# Antibody variants against a Streptomyces Activator of Hsp90 ATPase 1 family protein

Target sequence: MTTTLPLRAHVADGRYTVSTIELVDPMPDGMAFETMVFDTIVDDEVDSRRYRTSTEAVSGHAAFLREIQLIEDALAP

Starting antibody Fv, with its heavy chain (HC) and light chain (LC) each numbered sequentially: VH: QVQLVQSGAEVKKPGASVKVSCKAFGYDFTRFYIHWVRQAPGQGLEWVGWIKPADGETNYAQKFQGRVTMTRDTSISTAYMELSRLRSDDTAVYYCARENRISRALDIWGQGTMVTVSS VL: DIQMTQSPSSVSASVGDRVTIACRASESIAFGLNWYQQRPGKAPQLLIYASQFLQSGVPSRFSGSGSGTDFTLTINSLQPEDFATYYCQQNYKGPVTFGGGTKLEIK

Predicted starting complex, target first:
């Protein structure tokens, strides 16, 4: 079973939206995919990561979700 | 390119005030707290306080309460730290740094501003 | 205020060595510990946030671990550019506090 892009998810009770896409114009260094994290409180992007392959992007998307949730669980009051 | 660029070195006499600036590039200045951290020669890092650029709210370390004022001008994406009634033990490099909204870590630092207080 | 105690205050090591630096908080900060590297004459740079996550662009030879009160930073196979001072820091509770620093010197 193959998960395909784009991917979008909500995490931390909907505070953050995580979106992973294939870039229309790949970067000169071969980065062709990007995860963007939006903070719904400020309605803006607050973090991002880039990847060379779609396999890395799918894995990175899931990793970013786990990381954000762990941080929120640990540091939120 | 995300960066913070600070004003140049200052030499002051005891009793004077200094105002250091920190201009943000490459991101929305109003979305992230700016911290000020100082480092006396040969010493460790000491937190001075933070400012929330969106509304100007501040929080100062108790040690600096009453002597420090942090402000910002959102039209030029610039934060300021003013320290009054300077004394020789205020001699330090003063850094501004951006707080990441997810981790709360200081992910972008200015180059530092040396403030020297001597008679 | 939460006190952050680093040990050792300095360490001498050779290129290729493995070094471990400790940081202890006076009360639990959960995973809320960050590590910074400061090379001589330069501003600090974020290495690790939330105890264990590498900041973008940080080499994989750096790793962090710990939770609660006891934390470590490990550098595997030291490189010449790693000779610097390392600071831990919490922004979990109360005023921001830093550890006293650990100076890593070339042997």
């Amino acid at each position: 079973m193959t998960t395909t892009l784009p991917l979008r998810a909500h995490v931390a009770d909907g505070r953050y939206t995580v979106s992973t896409i294939e870039l229309v114009d790949p970067m000169p260094d071969g980065m062709a995919f990007e995860t963007m994290v939006f903070d719904t409180i400020v309605d803006d992007e607050v973090d991002s990561r880039r990847y060379r392959t779609s396999t890395e992007a799918v894995s990175g998307h899931a990793a970013f979700l786990r990381e954000i949730q762990l941080i929120e669980d640990a540091l939120a009051p | 390119q995300v960066q913070l660029v600070q004003s140049g070195a200052e030499v002051k006499k005891p009793g004077a005030s200094v105002k250091v600036s920190c201009k943000a590039f490459g991101y929305d200045f109003t979305r992230f707290y700016i911290h000020w951290v100082r480092q006396a020669p040969g010493q460790g890092l000491e937190w001075v306080g933070w400012i929330k650029p969106a509304d100007g709210e501040t929080n100062y370390a108790q040690k600096f309460q009453g002597r420090v004022t942090m402000t910002r001008d959102t039209s030029i994406s610039t934060a300021y730290m003013e320290l009054s009634r300077l004394r020789s033990d205020d001699t330090a490099v003063y850094y501004c740094a951006r707080e990441n909204r997810i981790s709360r870590a200081l992910d972008i630092w200015g180059q530092g501003t040396m403030v020297t207080v001597s008679s | 205020d939460i006190q952050m105690t680093q040990s050792p205050s300095s360490v001498s090591a050779s290129v290729g060595d493995r070094v471990t630096i400790a940081c202890r908080a006076s009360e639990s900060i959960a995973f809320g510990l960050n590590w910074y590297q400061q090379r001589p004459g330069k501003a600090p740079q974020l290495l690790i946030y939330a105890s264990q996550f590498l900041q973008s662009g940080v080499p994989s030879r750096f790793s962090g671990s710990g939770s609660g009160t006891d934390f470590t930073l490990t550098i595997n196979s030291l490189q010449p550019e790693d000779f610097a001072t390392y600071y831990c820091q919490q922004n979990y509770k109360g005023p921001v506090t830093f550890g006293g620093g650990t100076k890593l010197e070339i042997k």

All structures and binding effects here come from computation rather than measurement.

## Round 1: HC F32Y

Q: HC F32 lies in CDR-H1, and its contacts are unknown because the starting design has no reliable placement on the target. What does adding a hydroxyl to its ring do?

A: Predicted affinity is lower. The variant cannot be placed reliably either, so contacts offer no explanation. The starting design remains the incumbent, the best so far.

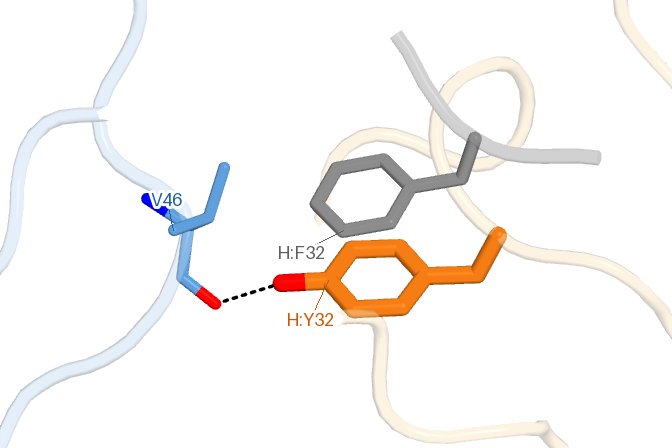
HC F32Y near target V46, with the old side chain in gray, the new one in orange and the target in blue. In every panel, a dashed line is a polar contact in that particular model; a bond that most other predictions lack is treated as absent in the text.

## Round 2: LC F53Y

Q: LC F53 sits in CDR-L2, also without known partners. How does tyrosine fare here?

A: The mutation is predicted to be harmful and is dropped. The binding geometry is still too uncertain to suggest why.

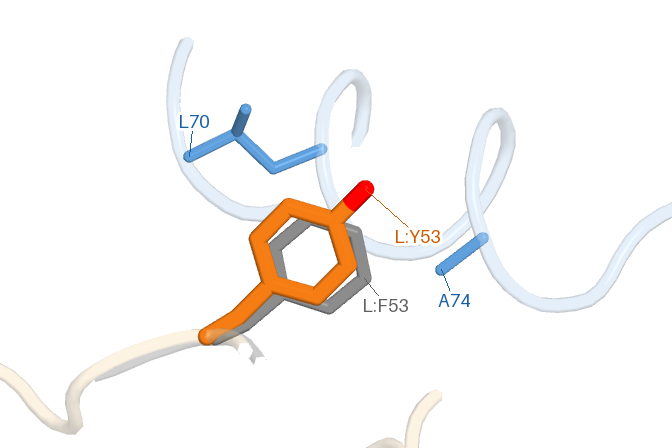
LC F53Y with target L70 and A74, the old binder superimposed on the new pose.

## Round 3: HC N100E

Q: HC N100, in CDR-H3, has no dependable contacts in the starting model. What happens when its neutral amide becomes a longer, acidic side chain?

A: The variant has lower predicted affinity, so the incumbent stays. Again, there is no trustworthy pose to interpret.

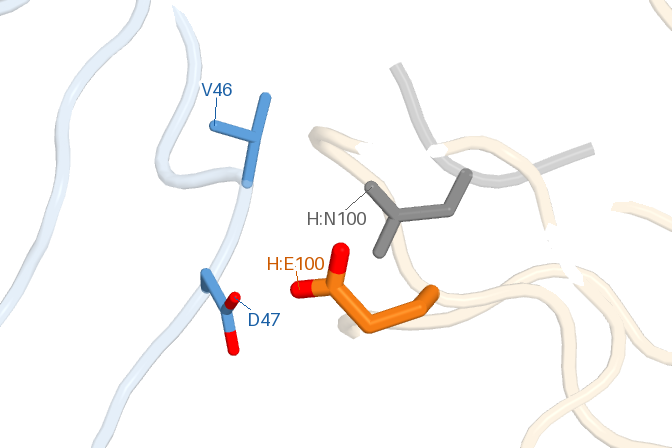
HC N100E with target V46 and D47.

## Round 4: LC F31I

Q: LC F31 belongs to CDR-L1, and its partners are likewise undefined. What follows from exchanging its ring for a smaller, branched hydrocarbon?

A: Predicted affinity is far higher, and this variant becomes the incumbent. The model now gives a credible pose, with LC I31 resting against A74 and L75 on a target helix. Isoleucine probably fits this nonpolar patch where the bulkier ring does not.

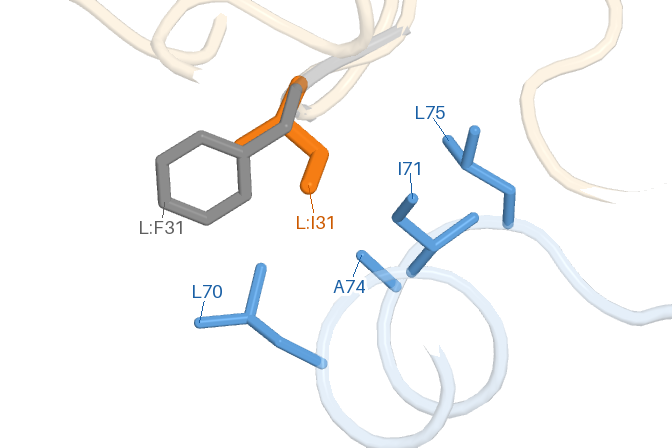
LC F31I with target L70, I71, A74 and L75.

## Round 5: HC D28N

Q: HC D28, in CDR-H1, lies close to target D44, another acidic residue. How does the corresponding amide compare?

A: Asparagine is predicted to be helpful and joins LC F31I in the incumbent. HC N28 forms a hydrogen bond with target D44. The likely benefit is that repulsion gives way to a favorable polar contact, with little change in size.

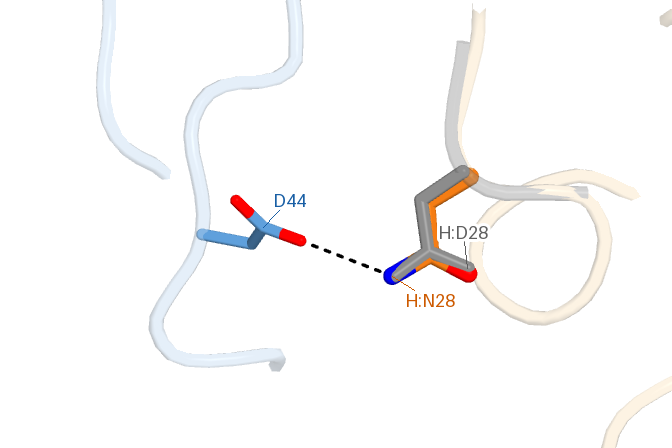
HC D28N with target D44.

## Round 6: HC F32Y

Q: In the incumbent, HC F32 leans against V46 on a target strand. What does tyrosine do in this background?

A: Predicted affinity is lower, and phenylalanine stays. HC Y32 keeps the contact with target V46 and even adds a hydrogen bond to its backbone, so the contacts alone do not explain the result. Stripping water from the hydroxyl may cost more than that bond repays.

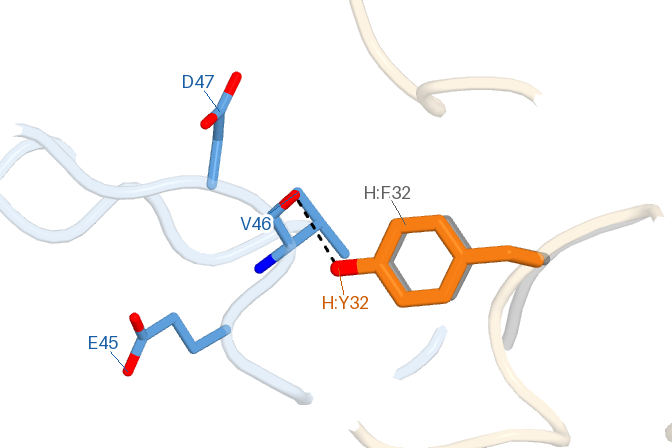
HC F32Y with target E45, V46 and D47.

## Round 7: HC R101S

Q: HC R101, in CDR-H3, forms a salt bridge with target D39 and lies against target V42 and V46, but is also near the positive target R15. What is the net effect of serine?

A: It is predicted to be very harmful and is rejected. HC S101 only grazes target Y16 and V46, and HC I102 loses its packing against target D47. Losing the salt bridge and the long side chain's packing apparently far outweighs any relief from repulsion.

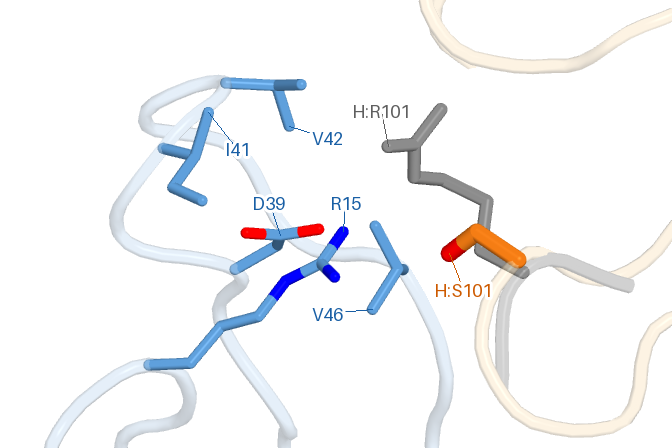
HC R101S with target R15, D39, I41, V42 and V46.

## Round 8: HC F32N

Q: The ring of HC F32 covers target V46. What happens with a small, polar asparagine instead?

A: Predicted affinity is far lower, leaving the incumbent in place. HC N32 makes no lasting target contact. Packing also disappears between HC R101 and target V42, and between HC I102 and target D47. The ring may therefore both shield the valine and help seat CDR-H3.

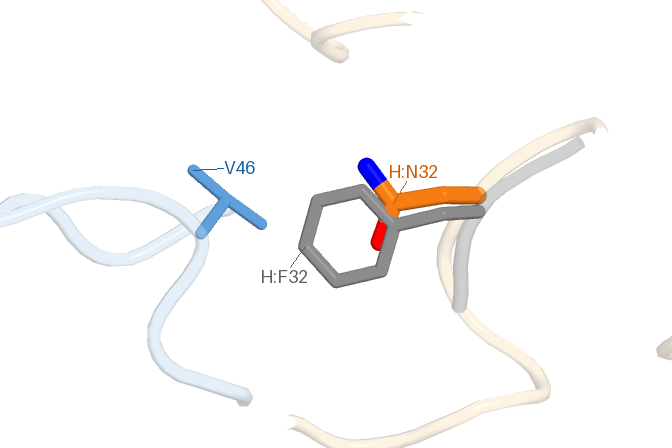
HC F32N with target V46.

## Round 9: HC R31N

Q: HC R31, in CDR-H1, lies against target V42 and D44 and makes a salt bridge with the latter. How does a shorter, neutral asparagine fare?

A: Predicted affinity is higher, and the mutation is carried forward. HC N31 still touches target V42 and hydrogen-bonds to target D44, while HC I102 gains contact with target F64. The compact amide may let CDR-H3 settle more snugly, more than offsetting the lost salt bridge.

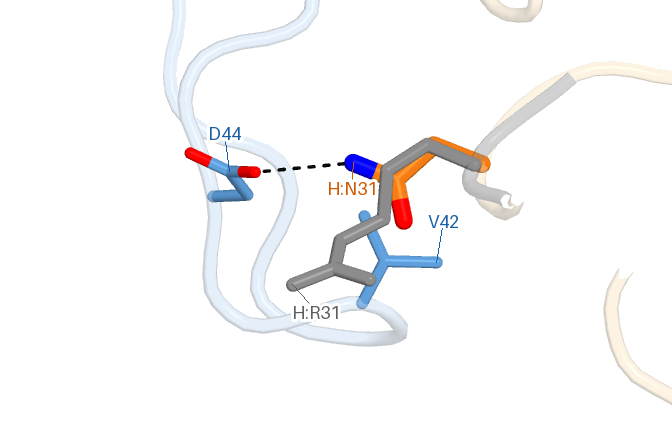
HC R31N with target V42 and D44.

## Round 10: HC F32I

Q: HC F32 meets target V46 through a flat ring. What does a branched, nonpolar isoleucine do there?

A: The swap is predicted to be harmful and is not kept. HC I32 scarcely reaches target V46. HC N28 gains packing against target D44, and HC R104 is no longer near the like-charged target R15. However, HC R101 loses its backbone hydrogen bond to target Y16, and HC I102 loses target F64. Nonpolar character seems insufficient without the ring's reach.

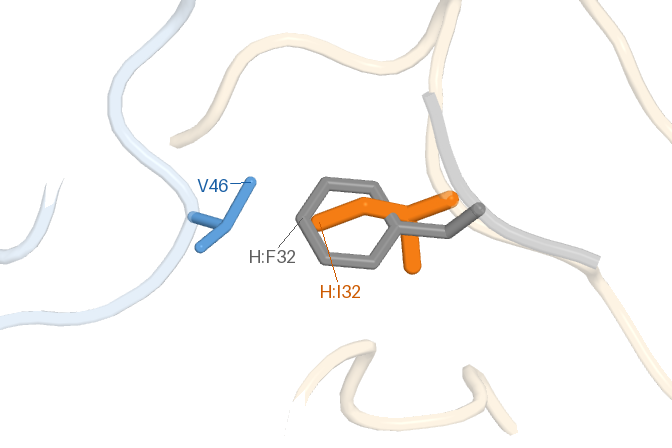
HC F32I with target V46.

## Round 11: LC F53Y

Q: LC F53 now lies along the target helix at E67, L70 and I71. What difference does a hydroxyl make in this setting?

A: It is predicted to be harmless, with no clear gain, so the incumbent stands. LC Y53 contacts target E67 and I71 but no longer L70, while LC I31 picks up target I71. These shifts may roughly cancel.

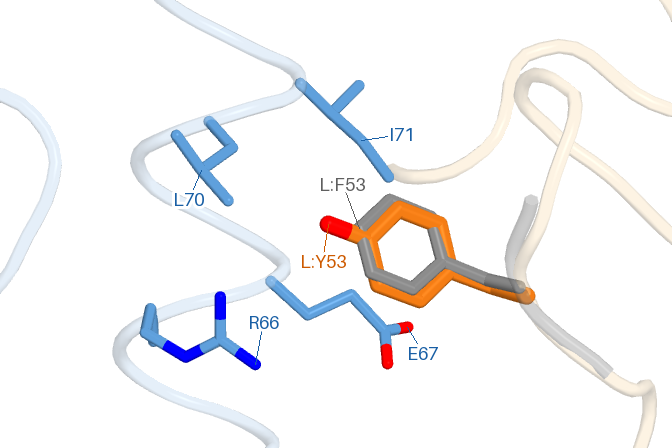
LC F53Y with target R66, E67, L70 and I71.

## Round 12: HC N100E

Q: HC N100 hydrogen-bonds to D47 on a target strand. How does glutamate compare in the present incumbent?

A: With glutamate, predicted affinity is lower, so asparagine remains. HC E100 puts a negative charge beside target D47 in place of the hydrogen bond. HC R101 gains packing against target D39 but loses its backbone bond to target Y16, and HC I102 trades target V37 and V46 for I71. Repulsion plausibly displaces the loop.

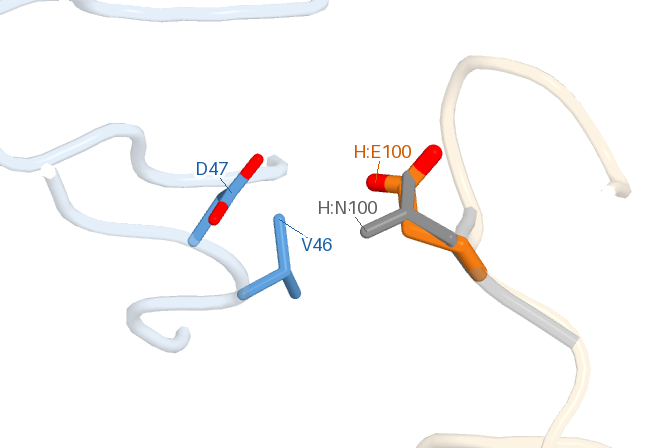
HC N100E with target V46 and D47.

## Round 13: LC Q52F

Q: LC Q52, in CDR-L2, just brushes target L70. What comes of placing an aromatic ring here?

A: Predicted affinity is about the same, and the incumbent is retained. LC F52 finds no consistent partner, and HC R104 loses its hydrogen bond to the backbone of target L75. This light-chain position probably lies too far toward the rim to contribute much.

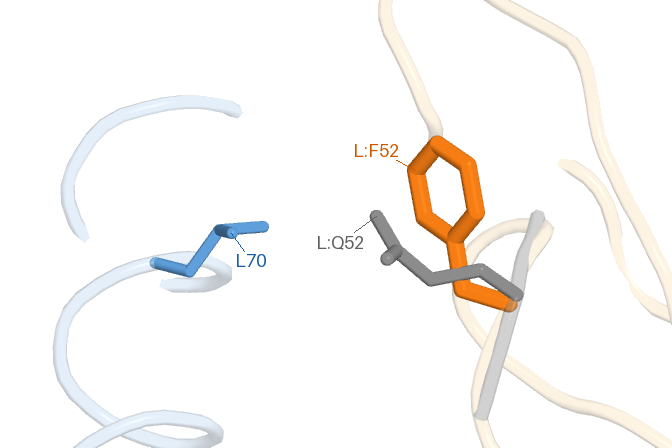
LC Q52F with target L70.

## Round 14: LC I29V

Q: LC I29, in CDR-L1, makes only glancing contact with target L75. What does trimming it by one carbon do?

A: The mutation is predicted to be harmless but brings no advantage and is not adopted. LC V29 is similarly marginal to target L75, suggesting that neither side chain adds much directly to the interface.

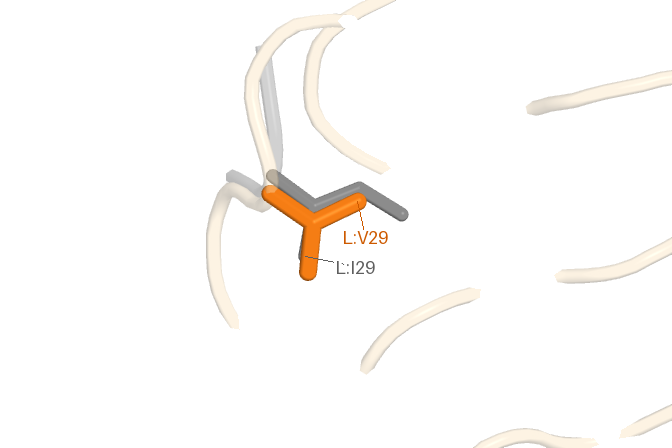
LC I29V, with no target residue near enough to be drawn.

## Round 15: HC S103F

Q: HC S103, in CDR-H3, lightly touches target I71. How does a large nonpolar side chain fare in its place?

A: Predicted affinity is lower, and serine stays. HC F103 only skims target D47 and I71, while HC I102 loses target F64. HC R104 moves clear of target R15 but gives up its salt bridge with target E72. The added bulk seems to disturb its neighbors without earning firm contacts itself.

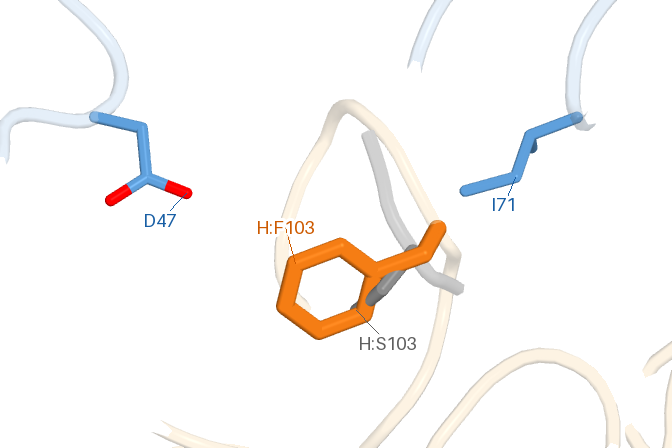
HC S103F with target D47 and I71.

## Round 16: HC N28Y

Q: HC N28 shares a hydrogen bond with target D44. What happens when tyrosine replaces it?

A: Tyrosine is predicted to be harmful, and the incumbent holds. HC Y28 rests against target D44 without the hydrogen bond, and HC R101 loses its backbone bond to target Y16. A small hydrogen-bond donor appears to suit this carboxylate better than either a ring or another acid.

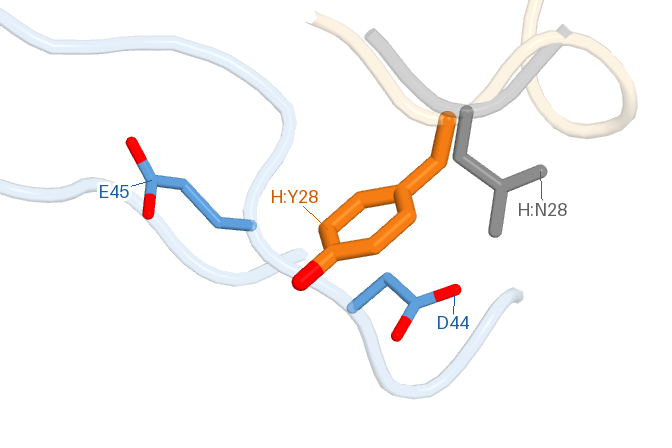
HC N28Y with target D44 and E45.

## Final design: HC D28N/R31N with LC F31I

The best design overall is the incumbent from round 9. Its predicted affinity is far higher than that of the start, and its interface is modeled with confidence.

Final sequences: VH: QVQLVQSGAEVKKPGASVKVSCKAFGYNFTNFYIHWVRQAPGQGLEWVGWIKPADGETNYAQKFQGRVTMTRDTSISTAYMELSRLRSDDTAVYYCARENRISRALDIWGQGTMVTVSS VL: DIQMTQSPSSVSASVGDRVTIACRASESIAIGLNWYQQRPGKAPQLLIYASQFLQSGVPSRFSGSGSGTDFTLTINSLQPEDFATYYCQQNYKGPVTFGGGTKLEIK

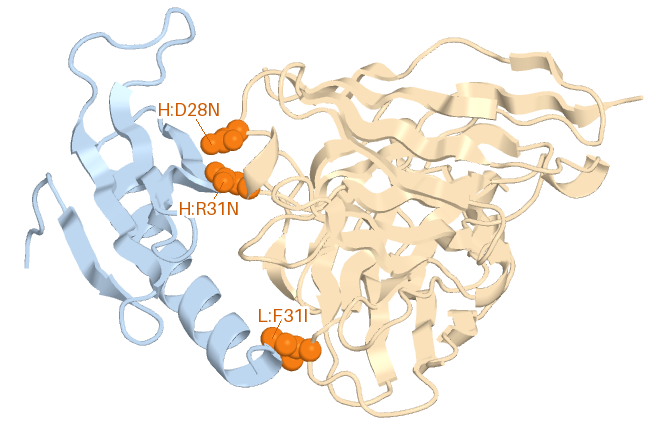
The whole final complex, with the target in pale blue, the binder in pale orange and the side chains changed by HC D28N/R31N and LC F31I as orange spheres.

## What this target wants from a binder

Along the target's strands, the predictions favor small neutral amides facing aspartates: HC N28 and N31 at target D44, and HC N100 at target D47. Over target V46, they favor phenylalanine at HC 32 above tyrosine, isoleucine and especially asparagine.

In CDR-H3, they favor the long, positive HC R101, which pairs with target D39 and lies across target V42 and V46. Nonpolar HC I102 links the target's strands (Y16, V37, V46, D47) to its helix (F64, I68), and positive HC R104 reaches target E72 and L75. Neither HC I102 nor HC R104 is mutated here, so their importance is inferred from contacts.

On the target helix, the models favor well-fitted nonpolar groups, notably isoleucine rather than phenylalanine at LC 31, against target L70, A74 and L75. LC Y49, A50 and F53 gather around target I71, LC Y49 also hydrogen-bonds to target R49 and E67, and LC Y92 covers target L75.

The predictions argue against acids at HC 28 or 100, bulky rings at HC 28 or 103, arginine at HC 31 and serine at HC 101. The mutations tried at LC 29 and 52 make little predicted difference, and tyrosine at LC 53 is neutral at best.